# Mutating a nanobody against a VOC domain-containing protein

The target is a VOC domain-containing protein, and the binder is a 121-residue nanobody.

Target sequence: MKKVTGIGGVFFKCKDPKAMNEWYQKNLGIDAGQYGASFEWYEDAEGTKKGLTQWATFPDTSKYFDPSDKGFMINYRVENLEVLVGELKAGGVTILDAIETYDYGKFVHILDAEGNKIQLWEPID

Starting nanobody: QVQLQESGGGLVQAGGSLRLSCAASGRIFRLDPVGWFRQAPGKEREFVAAIIEAGEITNYADSVKGRFTISRDNAKNTVYLQMNSLKPEDTAVYYCAAMSFFSRSRTYDYWGQGTQVTVSS

Modelled complex:
Amino acid sequence: MKKVTGIGGVFFKCKDPKAMNEWYQKNLGIDAGQYGASFEWYEDAEGTKKGLTQWATFPDTSKYFDPSDKGFMINYRVENLEVLVGELKAGGVTILDAIETYDYGKFVHILDAEGNKIQLWEPID
Amino acid sequence: QVQLQESGGGLVQAGGSLRLSCAASGRIFRLDPVGWFRQAPGKEREFVAAIIEAGEITNYADSVKGRFTISRDNAKNTVYLQMNSLKPEDTAVYYCAAMSFFSRSRTYDYWGQGTQVTVSS
């Protein structure tokens, strides 16, 4: 069973999210608007199952990345979040919160070996 | 499923204040924008303000900047719109709405029933 199935989000801090979004729009064609950009891709060669990667900038003052002191957070799409979290706990990985369920999936946050915050997402498409 | 319910509307004289509340019955993800829209009779619904909790990000329509403040109380799962220095042109039905961040759609998909705000001169 594959644990991670894709990257669900790339989030990073900057001094001025509006100005940074405009820079990326002008120079790289990333249309972030007010709510970030969305990249579609296919999980299968037949083009029948879509994945999404969300791209967003955050102000330097955001606490969403806490307790990490790094300016980024990666969201990984996973196949079965409860099973994975059970295995991660048994392996001694720091789990920052409880698994939370929303209309579009389940989420939990963990720390990697160097204290980078990671968001794990089991999507409901 | 997320369900939204507005409250706090009413009749107020020009220059007065009101505080609108939007209570959510389901969980709103911290990256999901939650916003306020308004619709006056015979006019199209227009954006007023939005908040994204995770980034502490707020956005306002030009017509309300400096007069309205959007905020969120996570413990109560409630978003507020503090409306100060109200003008007759602020008269409208005010709607709370939420958008799913993890979707292709750039549209607000969850809507409340609305609350009437009437500002008399």

The target's site combines strand residues such as Phe11, Gln54 and Trp121 with loops carrying Tyr35 and Tyr104. Numbering runs sequentially along each chain, with no antibody scheme. All structures and binding changes here come from computer modelling, not measurement. Each mutant is compared with the parent, the best design so far.

1. What does Arg27Thr + Tyr108His do? Predicted affinity is about the same, so the parent stays. In CDR1, Thr27 gives up arginine's salt bridge to target Glu100. In CDR3, His108 trades a hydrogen bond to target Tyr35 for contact with target Asp103 and Tyr104. Either the lost bonds matter little or the new contacts compensate.

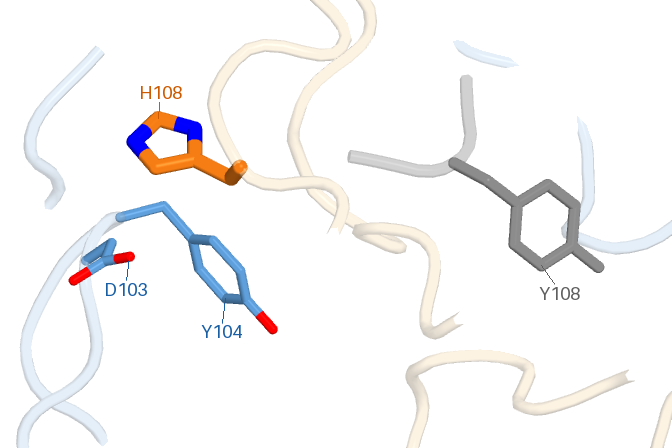
Tyr108His near target Asp103 and Tyr104, with the old binder laid onto the new pose (old side chain gray, new orange, target blue). Here and below, any dashes link polar atoms that lie close in one sampled model; only those that persist from model to model count as bonds in the text.

2. How about Arg104His in CDR3? Predicted affinity hardly moves, and the mutation is not kept. Histidine replaces the salt bridge to target Glu40 with a hydrogen bond and also rests against target Leu52. A full positive charge seems unnecessary here.

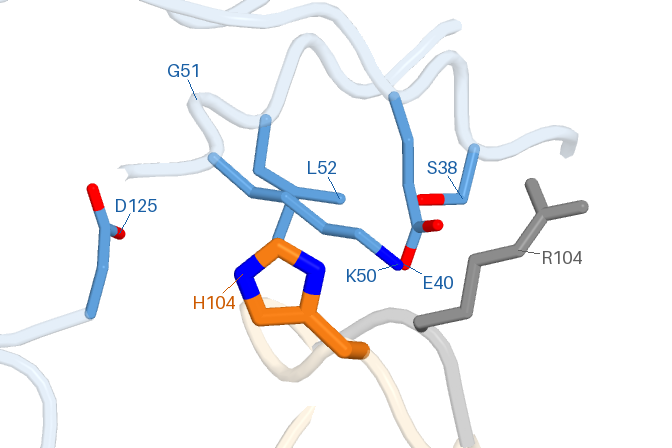
Arg104His with target Glu40, Leu52 and their neighbors.

3. What happens with Ser100Phe + Phe102Lys? Predicted affinity is far lower, and the pair is dropped. The model cannot place this mutant reliably. In the parent's CDR3, Ser100 touches target Tyr104, while Phe102 nestles among target Phe11, Tyr104, Phe107 and Trp121. A charge probably suits that aromatic pocket poorly, though added bulk at 100 could also be responsible.

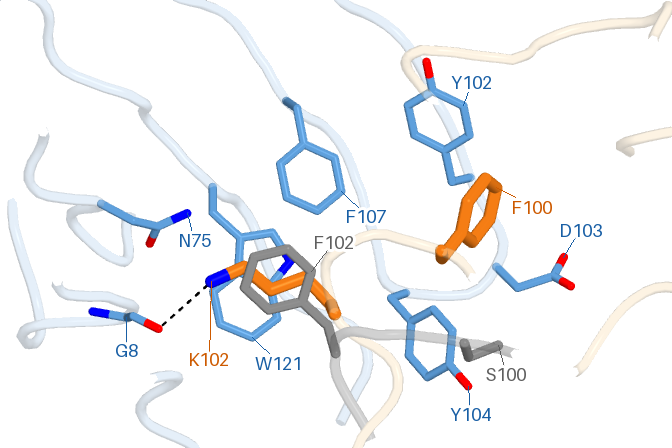
Ser100Phe and Phe102Lys among target residues including Tyr104, Phe107 and Trp121.

4. And Arg27Gln + Pro33Ala, both in CDR1? These are expected to reduce affinity sharply and are discarded. No trustworthy pose emerges. The parent's Arg27 pairs with target Glu100, and Pro33 lies against target Tyr35. Since mutant 1 tolerated losing the arginine, suspicion leans toward the loop-stiffening proline, but neither mutation is isolated.

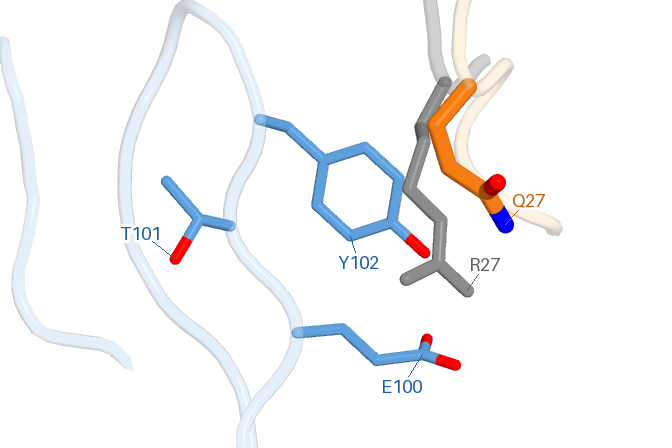
Arg27Gln beside target Glu100, Thr101 and Tyr102.

5. Where does Phe29Asn + Arg104Ser lead? Predicted affinity is higher, and this becomes the parent. In CDR1, Asn29 loses phenylalanine's contact with target Phe107 but stays against target Tyr102 and Tyr104, adding a hydrogen bond to the latter. Ser104 hydrogen-bonds to target Glu40 in place of the salt bridge. Small polar groups may fit these partners well, though the gain belongs to the pair.

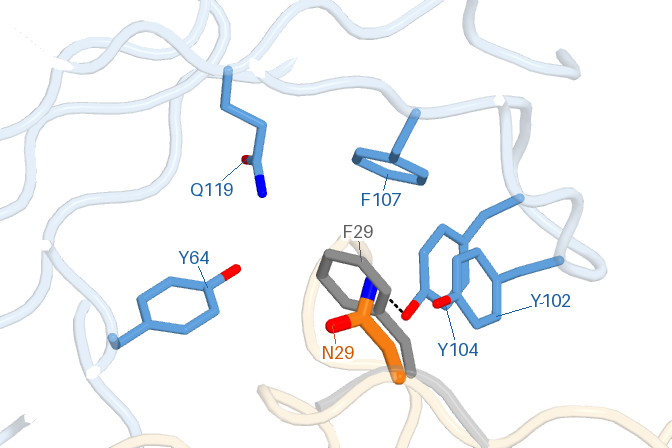
Phe29Asn with target Tyr102, Tyr104, Phe107 and nearby residues.

6. Does Arg30Leu in CDR1 make a difference? Predicted affinity is essentially level, so the parent is retained. Leucine leans on target Tyr64 as arginine did, suggesting that this contact needs no charge. Elsewhere, binder Glu56 gains a hydrogen bond to target Thr61, while binder Ser103 loses a backbone bond to target Gln54.

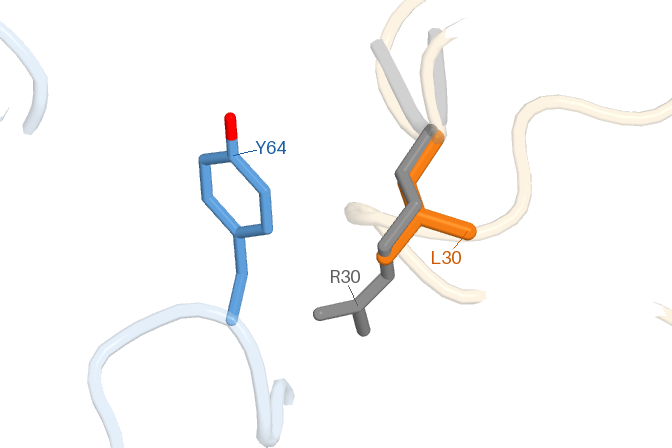
Arg30Leu next to target Tyr64.

7. What about Arg30Met + Pro33Met? The pair is expected to reduce affinity and is set aside. Met30 still meets target Tyr64, and Met33 reaches target Gln34 as well as Tyr35. However, binder Met99 and Tyr108 both lose hold of that Tyr35. Replacing the compact proline may disturb the packing around it.

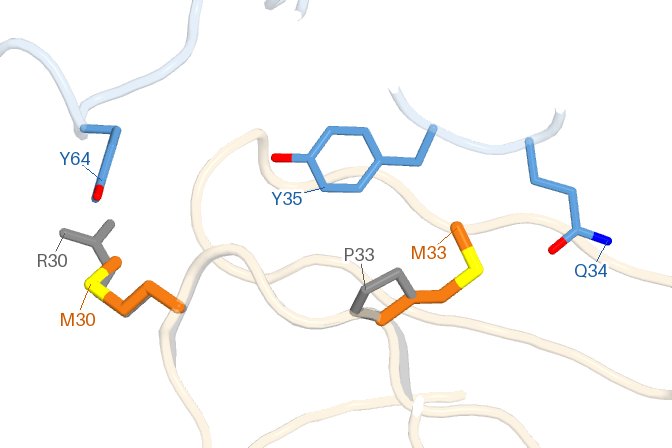
Arg30Met and Pro33Met with target Gln34, Tyr35 and Tyr64.

8. How does Arg30Val + Ile52Leu fare? Predicted affinity is lower, so neither carries forward. Val30 keeps the contact with target Tyr64, and Leu52 in CDR2 keeps the one with target Tyr35. The contacts do not explain the drop.

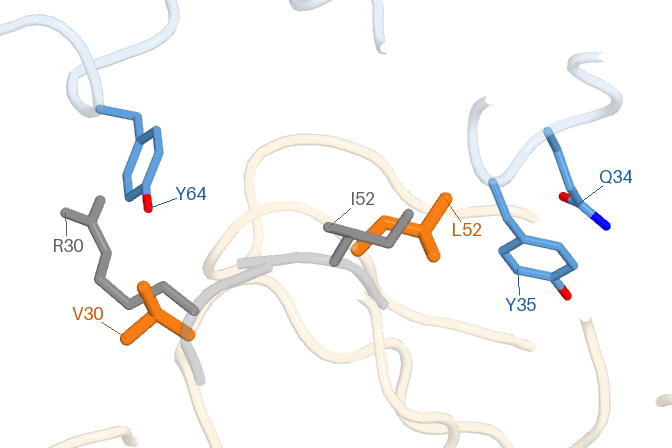
Arg30Val and Ile52Leu with target Gln34, Tyr35 and Tyr64.

9. What comes of Ile52Leu + Tyr108Lys? Predicted affinity is much lower, and the parent stands. Leu52 no longer holds target Tyr35, and Lys108 exchanges a hydrogen bond to that residue for glancing contact with target Asp103, Ile124 and Asp125. Binder Arg106 also loses its bond to the backbone of target Gly36. Loosening this loop from several sides may be the cost.

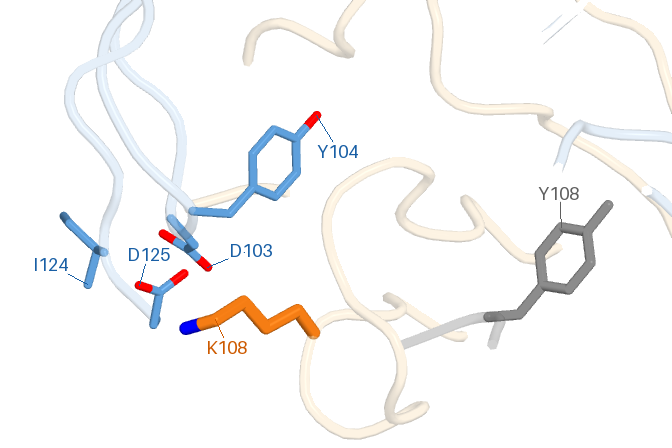
Tyr108Lys near target Asp103, Tyr104, Ile124 and Asp125, with the old binder laid onto the new pose.

10. What is the effect of Arg27Met + Ile28Lys in CDR1? A large reduction in affinity is expected, and both are left behind. Met27 loses arginine's contact with target Tyr102. Lys28, replacing an isoleucine that only grazed that ring, forms a salt bridge with target Glu100. That apparently cannot offset wider losses, including binder Ala54's contacts with target Ser62 and Tyr64.

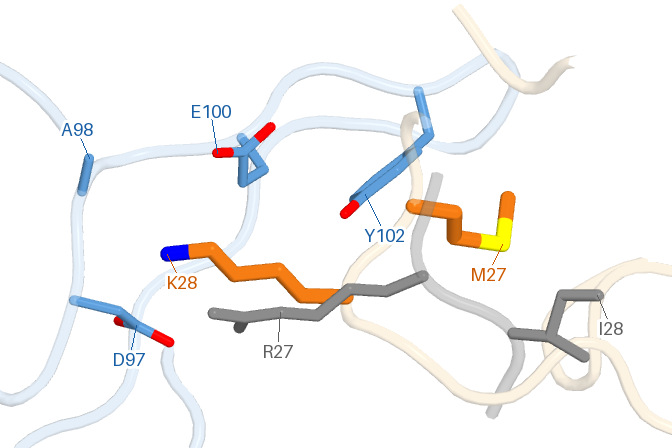
Arg27Met and Ile28Lys near target Glu100 and Tyr102, with the old binder laid onto the new pose.

11. What does Ala50Tyr in CDR2 bring? It is expected to enhance affinity and joins the parent. Alanine scarcely reached target Tyr35, whereas tyrosine lies against both Gln34 and Tyr35 of the target and hydrogen-bonds to Gln34. Binder Ile52 loses contact with that Tyr35, but filling the gap with a hydroxyl-bearing ring seems to outweigh this.

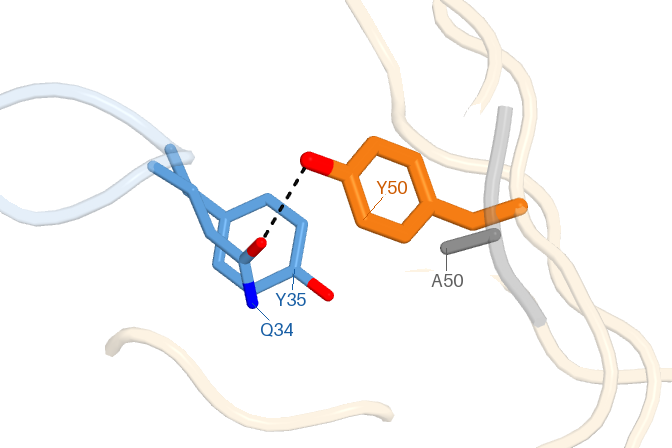
Ala50Tyr beside target Gln34 and Tyr35.

12. And Asp32Gly in CDR1? Predicted affinity is far lower, so the aspartate stays. The parent's Asp32 touches and hydrogen-bonds to target Tyr104, while the mutant has no dependable pose. Glycine removes that side chain and adds backbone flexibility, and either effect could matter.

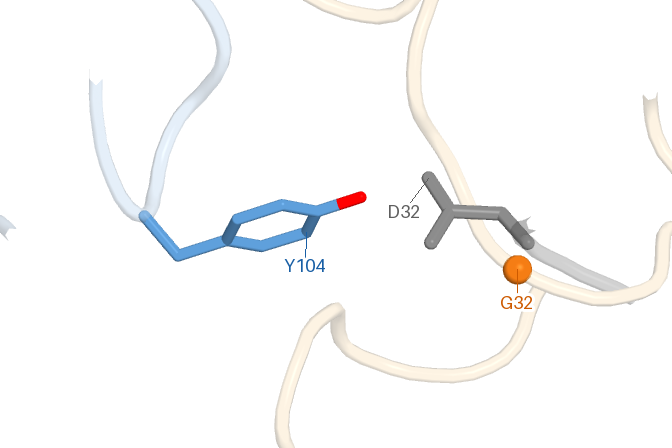
Asp32Gly near target Tyr104, with the mutant laid onto the parent's pose.

13. How does Arg30Ser + Gly55Met turn out? Predicted affinity is higher, making this the new parent. Ser30 mostly lets go of target Tyr64 but removes a positive charge near target Lys117. In CDR2, Met55 settles against target Phe58, which glycine only brushed, and neighboring Glu56 gains contacts with target Pro59 and Thr61. Removing the charge alone changed little in mutant 6, so the new packing may contribute, but the mutations are not separated.

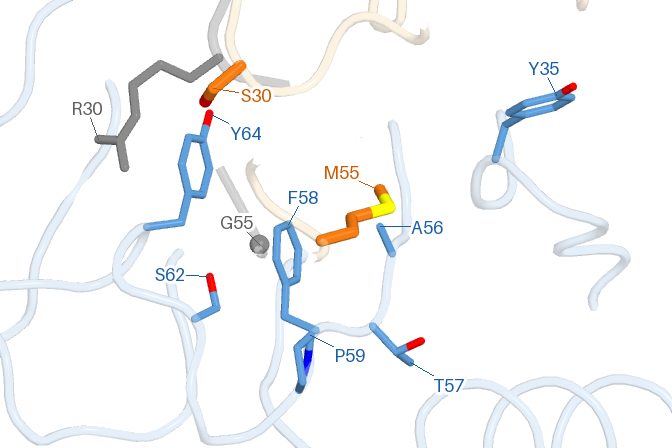
Arg30Ser and Gly55Met with target Phe58, Pro59, Tyr64 and surrounding residues.

14. What follows from Glu56Tyr + Phe101Ser? The pair is expected to reduce affinity greatly and is not adopted. Its placement on the target is uncertain. The parent's Glu56 hydrogen-bonds to target Thr61, while Phe101 in CDR3 covers target Phe11, Gln54 and Ala56. Serine is probably too small to fill that space, though the tyrosine may share responsibility.

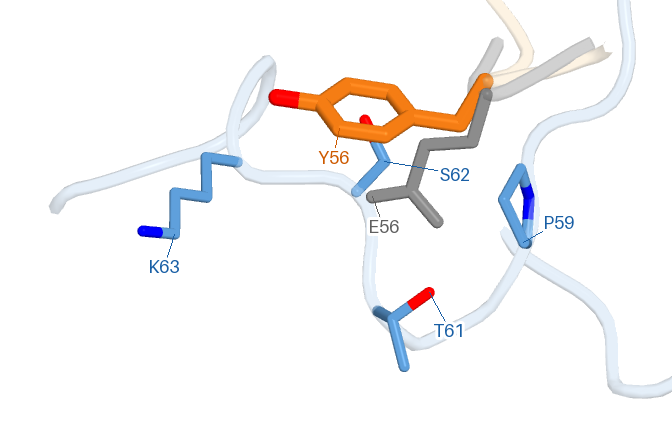
Glu56Tyr near target Pro59, Thr61, Ser62 and Lys63, with the mutant laid onto the parent's pose.

15. What about Phe101Arg + Tyr108Val? Predicted affinity is much lower, and the parent is kept. Arg101 only skims the target, losing phenylalanine's packing and its backbone hydrogen bond to target Gln54. Val108 makes no consistent contact, but Tyr108 had little in this parent. That points toward the lost ring at 101 without proving it.

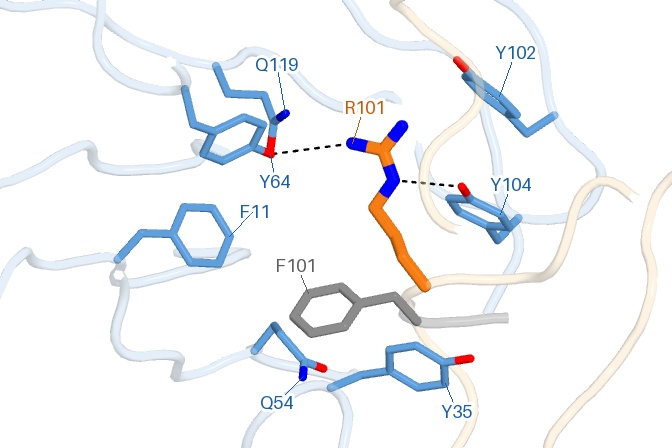
Phe101Arg among target residues including Phe11, Tyr35, Gln54 and Tyr104.

The best design is mutant 13, carrying Phe29Asn + Arg30Ser + Ala50Tyr + Gly55Met + Arg104Ser. Its predicted affinity is far higher than the starting nanobody's, and its modelled interface is confident.

Final nanobody: QVQLQESGGGLVQAGGSLRLSCAASGRINSLDPVGWFRQAPGKEREFVAYIIEAMEITNYADSVKGRFTISRDNAKNTVYLQMNSLKPEDTAVYYCAAMSFFSSSRTYDYWGQGTQVTVSS

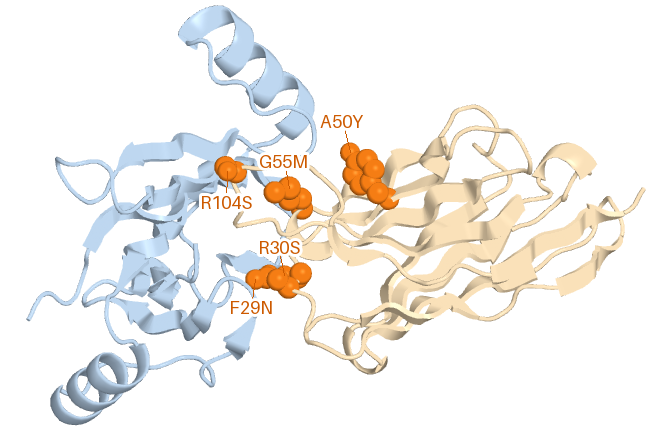
The final complex, with the target pale blue, the binder pale orange and side chains that differ from the start as orange spheres.

For this target, the predictions favor aromatic rings at binder positions 101 and 102, against target Phe11, Gln54 and Trp121. They favor hydrogen bonds from Asp32 and Asn29 to target Tyr104, and Pro33, Tyr50 and Ile52 around target Tyr35. Hydrophobic Met55 against target Phe58 and small, polar serines at 30 and 104 also feature in the gains, each as half of a pair.

The predictions argue against glycine at 32. Less certainly, since these came in double mutants, they disfavor charged or small residues at 101, lysine at 102, leucine at 52 and replacing Pro33. Salt bridges to target Glu40 and Glu100 appear less important than close packing and well-placed hydrogen bonds around the target's aromatic rings.